The target is the ribonuclease VapC from an Omnitrophica bacterium: MIVLDTHVLIWLALIPGNLSKTASARISEESLAISAIAFLEIGHLLRKGRLKISATLTEFVNSLIETYEIEVIPLTPEIVEISIALLPEVNADPADRIIAASAIYLNAPLVTKDKNLRKAKIVSTVW

The starting binder is a nanobody (VHH) of 113 residues: DVQLQASGGGSVQAGGSLRLSCVASQNISSFFGVGWYRQVPGSQRERVALIFGDSIEYAGSVEGRFTISRDNAKNSIYLQMNNLKPEDSAVYYCRAVLTRAYWGQGTQVTVSS

The site is mostly helical. On the target, Ala13, Phe60, Leu64 and Tyr68 offer nonpolar surface, alongside polar Ser63 and Thr67 and acidic Glu59, Glu66 and Glu69. The nanobody meets it with its three binding loops (CDR1, CDR2 and CDR3) and with framework residues Tyr37 and Arg47.

All structures and effects described here are predictions, and none rests on a binding measurement. Numbering runs sequentially along each chain, not by an antibody scheme, and residues belong to the binder unless assigned to the target. Each candidate is made from the template, the best design up to that point.

## Candidate 1

What does Tyr58Arg, in CDR2, do to the starting design?

Predicted binding is essentially unchanged, so the template stays. Tyr58 only grazes target Ser28, and arginine finds no lasting partner, which suggests that this side chain contributes little.

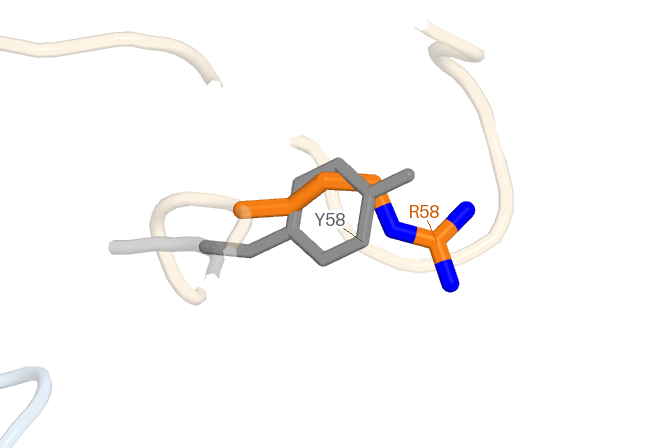
Tyr58Arg is shown with the old side chain in gray and the new in orange; target residues, blue in other close-ups, are too distant to appear. Dashes in these pictures mark polar contacts in a single prediction; only those that persist from model to model count as bonds in the text.

## Candidate 2

How does Phe32Asn + Arg95His, spanning CDR1 and CDR3, fare?

It greatly reduces predicted binding. In the template, Phe32 rests against target Ala55, Glu59 and Ser63. Arg95 forms a salt bridge with target Glu66 and hydrogen bonds to the target backbone at Glu66 and Thr67. The candidate cannot be placed reliably on the target. A shorter, mostly neutral histidine would struggle to do arginine's job, but either replacement could be responsible.

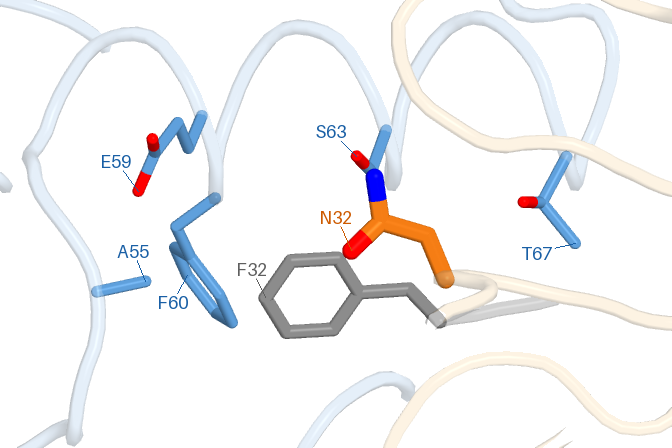
Phe32Asn is overlaid on the template's pose beside target Ala55, Glu59 and Ser63.

## Candidate 3

What follows from Ser55Gly + Arg100Trp, in CDR2 and CDR3?

Predicted binding is sharply reduced, and the model settles on no dependable arrangement. Ser55 hydrogen bonds to the backbone of target Leu12 and lies against target Pro16, while Arg100 just brushes target Glu66. Glycine removes a hydroxyl and may loosen the loop, and tryptophan adds bulk; their effects cannot be separated here.

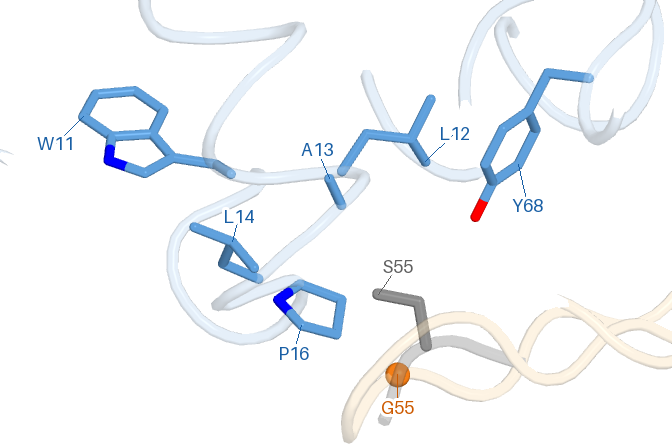
Ser55Gly appears with target Leu12, Ala13, Pro16 and Tyr68.

## Candidate 4

What is the effect of Val97Arg in CDR3?

The result is a large reduction in predicted binding. Val97 sits against target Ser63, Glu66 and Thr67, whereas the arginine version has no trustworthy placement. A positive charge near a glutamate might look attractive, but a space that suits compact valine probably cannot hold so long a side chain.

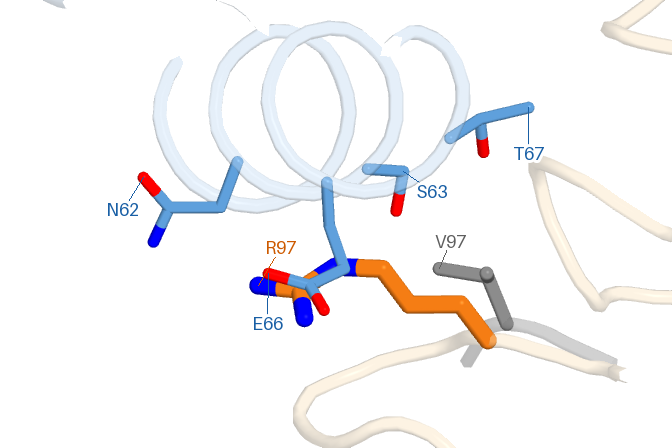
Val97Arg is laid onto the template's pose among target Asn62, Ser63, Glu66 and Thr67.

## Candidate 5

How does the template respond to Phe52Leu + Ala101Asn, in CDR2 and CDR3?

Its predicted binding is greatly reduced. Phe52 nestles among target Ala13, Phe60, Ser63, Leu64, Thr67 and Tyr68, and Ala101 touches target Glu66. The new geometry is too uncertain to read. Leucine may underfill the ring's space and asparagine may crowd its neighbor, but this pair does not show which matters.

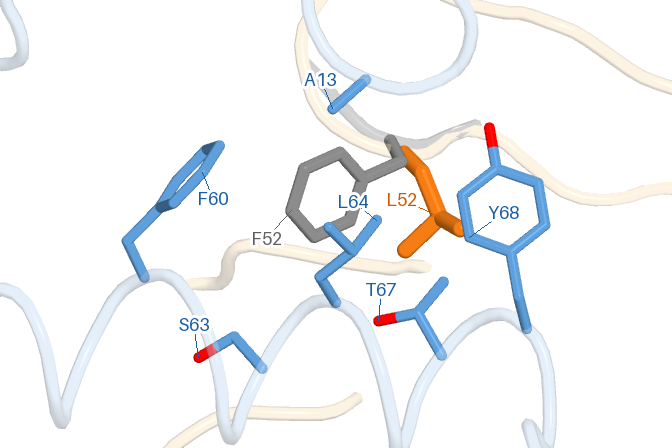
Phe52Leu is superimposed on the template's pose with target Ala13, Phe60, Leu64 and Tyr68.

## Candidate 6

What happens with Ala101Tyr alone?

Predicted binding is reduced by a wide margin, with no convincing model of the complex. Alanine's methyl group already reaches target Glu66, so there is probably too little room for an aromatic ring at this point in CDR3.

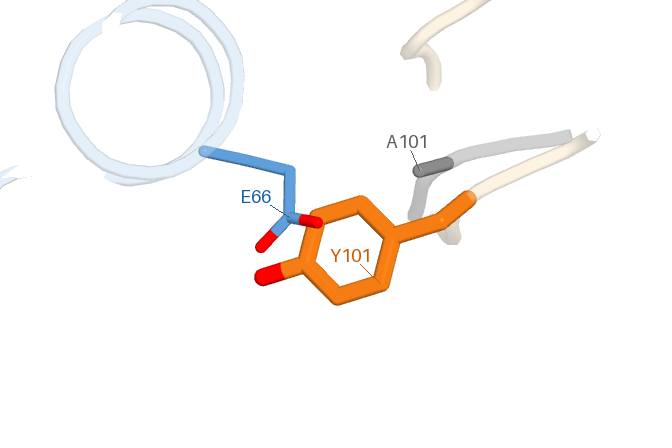
Ala101Tyr is overlaid on the template's pose next to target Glu66.

## Candidate 7

Where does Phe32Leu, in CDR1, leave the design?

Predicted binding is improved, and this candidate becomes the template. Leucine keeps the contact with target Ser63 but gives up those with target Ala55 and Glu59. In CDR3, Arg95 now packs against target Glu66, and the backbone hydrogen bond to target Ser63 passes from Leu98 to Thr99. A smaller side chain that is still hydrophobic may let the neighboring loop settle more comfortably.

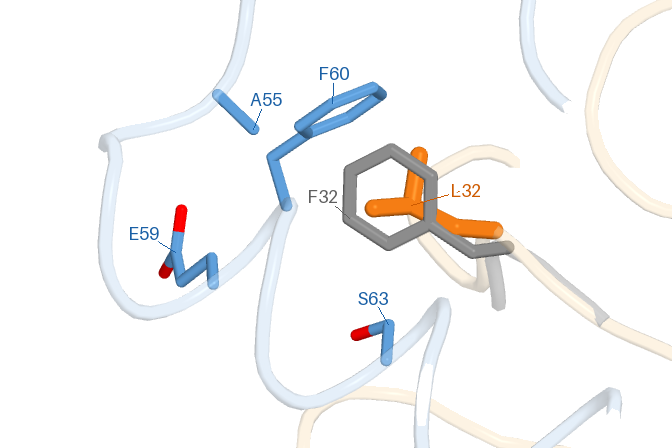
Phe32Leu is shown with target Ala55, Glu59, Phe60 and Ser63.

## Candidate 8

What comes of Leu32Ala + Leu50Ser, in CDR1 and CDR2?

The pair severely reduces predicted binding. Leu32 contacts target Ser63, and Leu50 covers target Thr67 and Tyr68; with both shortened, no reliable binding arrangement emerges. Lost hydrophobic packing is a likely cause, although the share of each position is unknown.

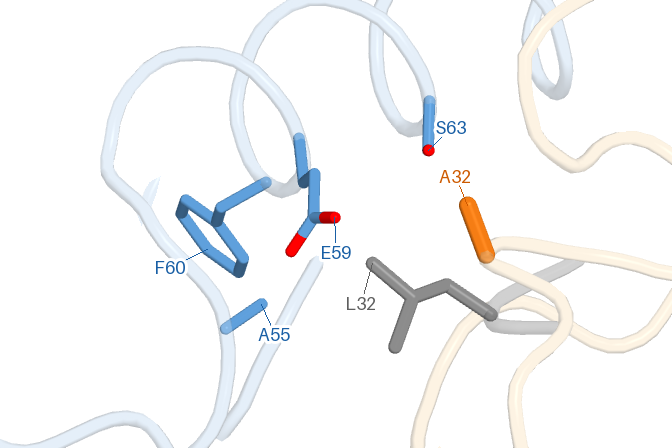
Leu32Ala is laid onto the template's pose near target Ala55, Glu59, Phe60 and Ser63.

## Candidate 9

How does Glu57Met, in CDR2, compare with the template?

It improves predicted binding and is carried forward. Glutamate lies against target Tyr68 only, while methionine also reaches target Ile27 and Ser28. Arg47 loses its packing against target Tyr68. A flexible, uncharged side chain plausibly suits this partly nonpolar patch better than a carboxylate, which is costly to shield from water.

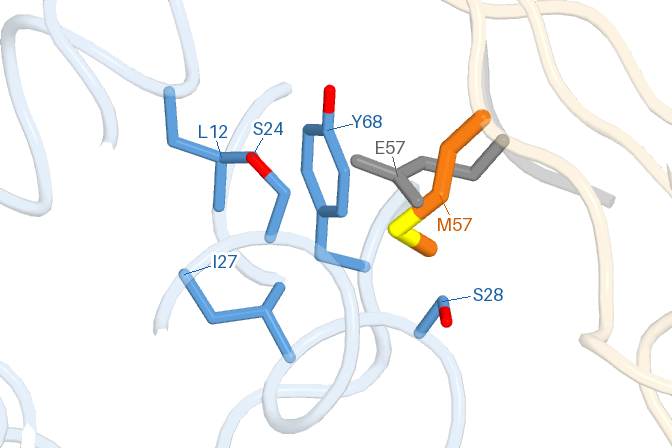
Glu57Met appears beside target Ile27, Ser28 and Tyr68.

## Candidate 10

What does Phe52Trp do in CDR2?

Predicted binding is greatly reduced. Phenylalanine fits the hollow lined by target Ala13, Phe60, Leu64 and Tyr68, but with tryptophan the nanobody's position becomes uncertain. Being aromatic is apparently not enough, and the double ring is probably too large.

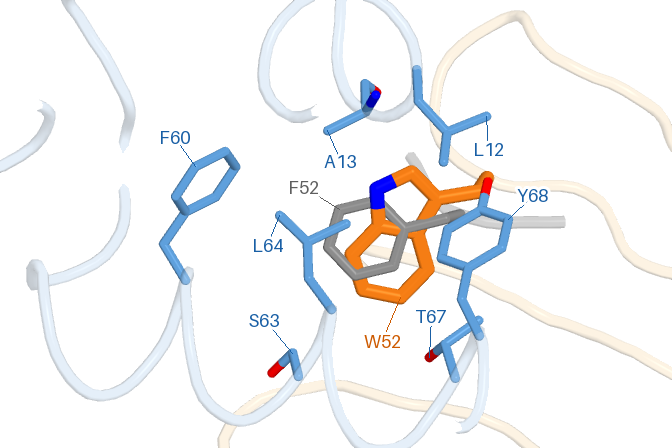
Phe52Trp is shown among target Ala13, Phe60, Leu64 and Tyr68.

## Candidate 11

What is the outcome of Thr99Asp in CDR3?

This replacement reduces predicted binding. Thr99 leans on target Asn62 and hydrogen bonds through its backbone to target Ser63; aspartate holds neither contact. Val97 gains packing against target Thr67, but the salt bridge from Arg47 to target Glu69 disappears. An added negative charge may be unwelcome beside this acidic helix.

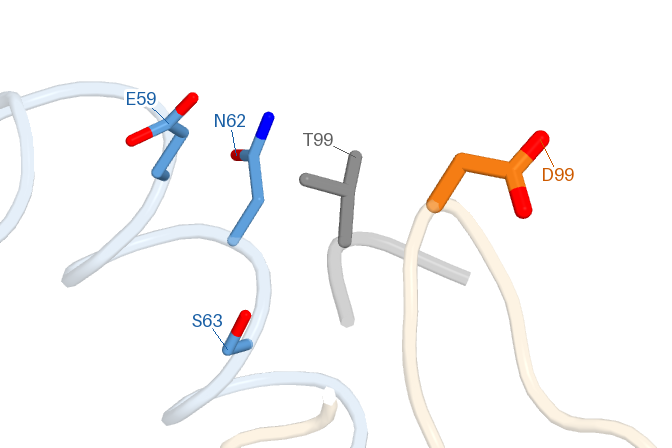
Thr99Asp is drawn with target Glu59, Asn62 and Ser63.

## Candidate 12

How does Ser55Asp, in CDR2, turn out?

Predicted binding is reduced. In the current template, serine hydrogen bonds to the target backbone at Leu12 and Ala13. Aspartate instead touches and hydrogen bonds to target Tyr68 while staying against target Pro16, which Asp54 now also contacts. A carboxylate cannot donate a hydrogen bond to a backbone carbonyl, and its charge next to Asp54 may be a further cost.

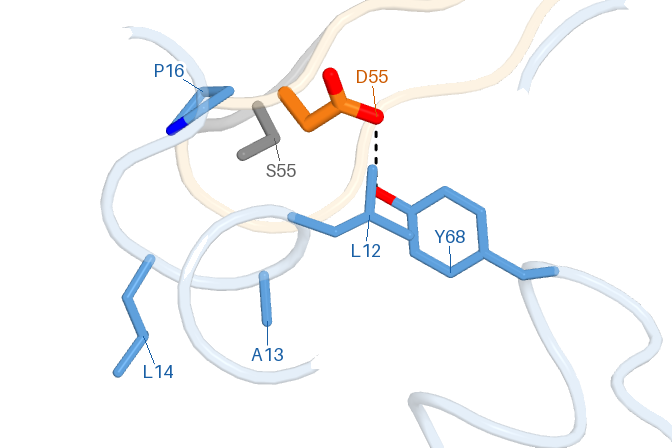
Ser55Asp appears with target Leu12, Ala13, Pro16 and Tyr68.

## Candidate 13

What results from Ser30Ile + Ser55Asn, in CDR1 and CDR2?

Together they improve predicted binding, and both enter the template. Position 30 has no persistent target contact before or after. Asn55 stays against target Pro16 and trades serine's bonds to the target backbone for a hydrogen bond to target Tyr68. Aspartate makes a similar trade, so the amide's neutrality may be what helps, though an indirect effect of Ile30 cannot be excluded.

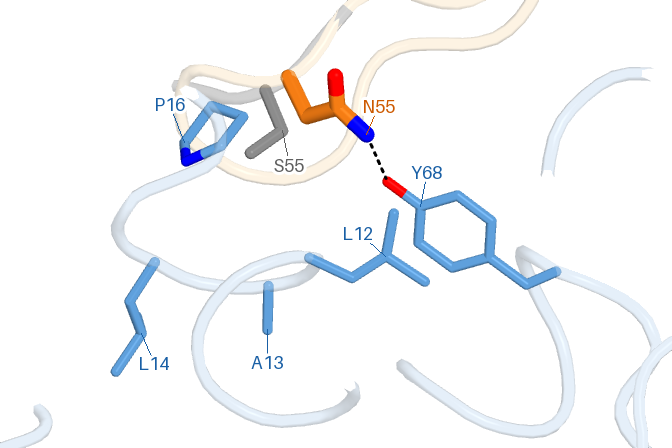
Ser55Asn is shown near target Leu12, Ala13, Pro16 and Tyr68.

## Candidate 14

What happens when CDR2 receives Gly53Leu?

Predicted binding is improved, making this the new template. Glycine only skims target Ala13, and leucine extends that light touch to target Leu14 and Phe60. Meanwhile, Asn55 switches its hydrogen bond from target Tyr68 to the backbone of target Ala13. The gain may come from a little extra nonpolar cover or an adjusted loop; such faint contacts do not settle it.

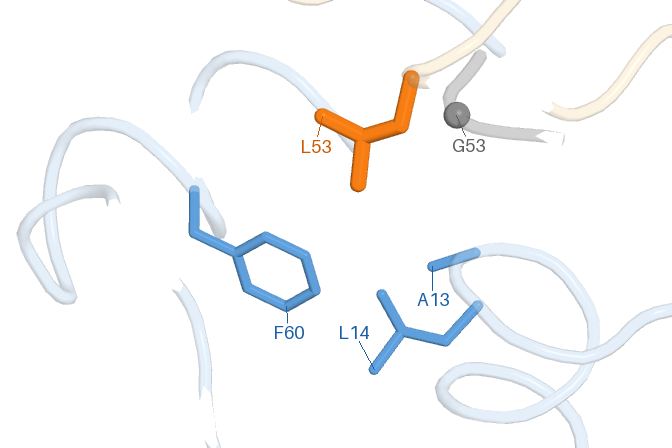
Gly53Leu is drawn beside target Ala13, Leu14 and Phe60.

## Candidate 15

How does Thr99Leu, in CDR3, fare?

It leaves predicted binding reduced. The backbone hydrogen bond to target Ser63 survives, but the side chain moves from target Asn62 to target Thr58 and Glu59, and Leu32 also meets that glutamate. Small, polar threonine may suit this surface better than a nonpolar group pressed against a charged residue.

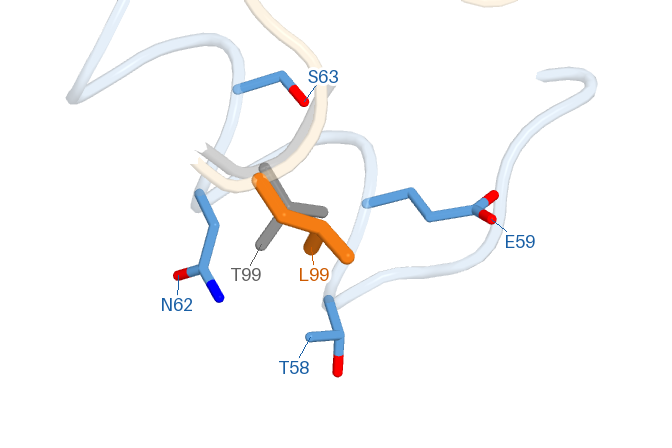
Thr99Leu appears with target Thr58, Glu59, Asn62 and Ser63.

## Candidate 16

What is the effect of Asp54Thr in CDR2?

Predicted binding remains about the same, and the template keeps Asp54. Neither side chain engages the target consistently, which probably explains why removing the charge matters so little.

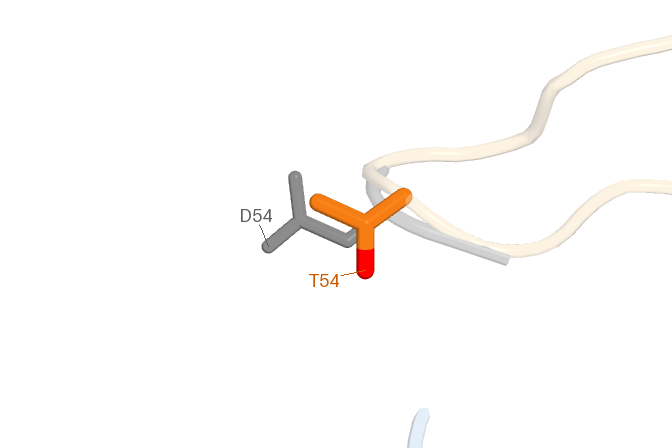
Asp54Thr is shown with no target residue near enough to draw.

## Candidate 17

Where does Phe52Gly + Thr99Ser, in CDR2 and CDR3, lead?

Predicted binding is heavily reduced, and no credible docked structure remains. Glycine removes the ring that sits among target Ala13, Phe60, Leu64 and Tyr68, while serine trims a methyl group from the residue touching target Asn62. The emptied hollow seems the likelier cause, but neither replacement is tested alone.

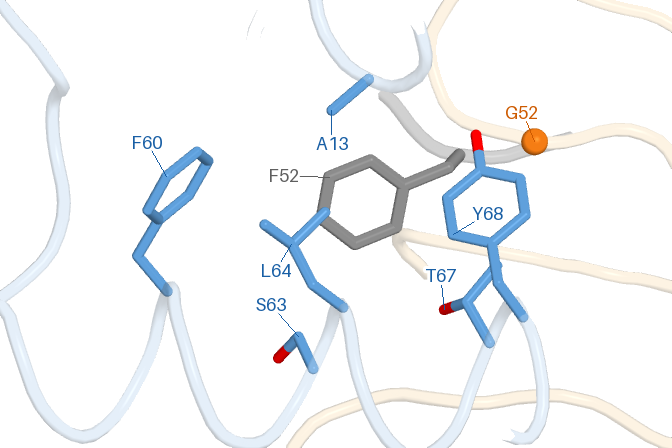
Phe52Gly is drawn among target Ala13, Phe60, Leu64 and Tyr68.

## Candidate 18

What does Phe52Leu do by itself?

Even alone, it greatly reduces predicted binding. Leucine still touches target Ala13, Ser63, Leu64 and Tyr68 but misses target Phe60 and Thr67. Tyr37 and Arg47 lose their hold on target Glu69 and bond to the target backbone at Thr67 and Ile27, respectively, while Leu32 picks up target Glu59. These shifts suggest that the phenyl ring helps position the whole nanobody.

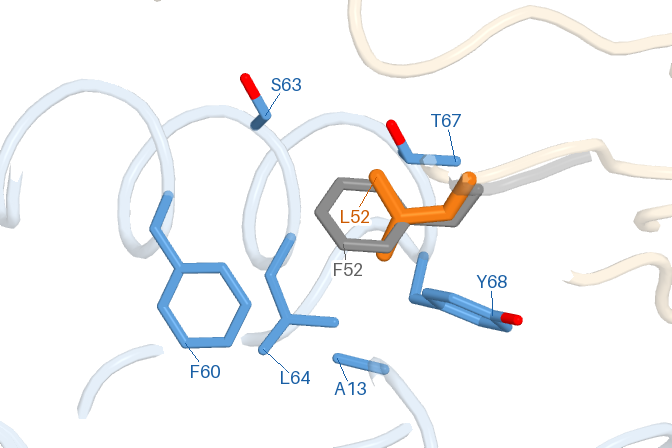
Phe52Leu appears with target Ala13, Phe60, Ser63, Leu64, Thr67 and Tyr68.

## Candidate 19

How does the template respond to Arg100Gly in CDR3?

Its predicted binding is practically unchanged, so Arg100 stays. Both residues make only glancing contact with target Glu66, suggesting that this arginine adds little. Arg95 loses its hydrogen bond to the backbone of target Thr67 without an evident penalty.

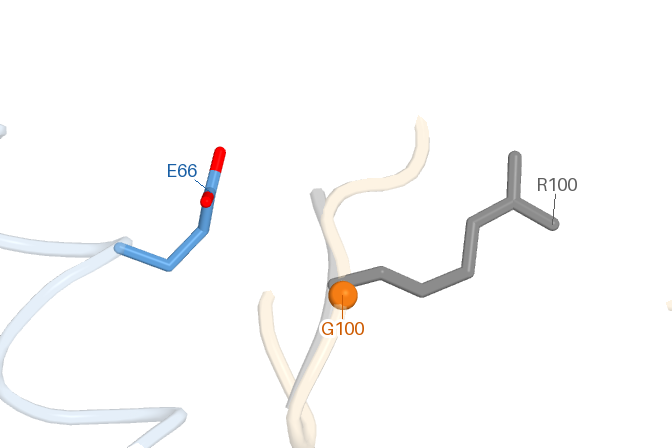
Arg100Gly is shown next to target Glu66.

## What the target favors

The best design carries Ser30Ile + Phe32Leu + Gly53Leu + Ser55Asn + Glu57Met. Its predicted binding is greatly improved over the start, and its interface is modelled with confidence.

Its sequence is: DVQLQASGGGSVQAGGSLRLSCVASQNISIFLGVGWYRQVPGSQRERVALIFLDNIMYAGSVEGRFTISRDNAKNSIYLQMNNLKPEDSAVYYCRAVLTRAYWGQGTQVTVSS

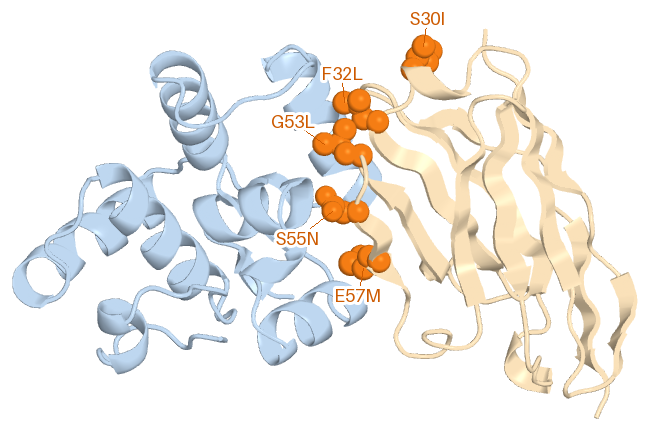
The final complex shows the target in pale blue and the binder in pale orange, with side chains that differ from the start as orange spheres.

The predictions favor phenylalanine at position 52, filling the hollow around target Phe60, Leu64 and Tyr68; both leucine and tryptophan fare far worse. Leu50 extends this packing. Polar contacts flank it, with Arg95 pairing with target Glu66, and Tyr37 and Arg47 holding target Glu69, although none of these supporting residues is varied alone.

Around that core, the models prefer moderately sized hydrophobic side chains: leucine at 32 and 53, and methionine at 57. Position 55 appears to suit a neutral hydrogen bond donor facing the target backbone, with the caveat that asparagine arrives together with Ile30. Against the target helix bearing Ser63 and Glu66, the favored residues are compact: Val97, Thr99 and Ala101. The single replacements tried at 54, 58 and 100 make little difference.

For predicted binding, the changes to avoid are resizing the side chain at 52, adding bulk at 97 or 101, shortening 32 and 50 together, placing leucine at 99, and introducing a negative charge at 55 or 99.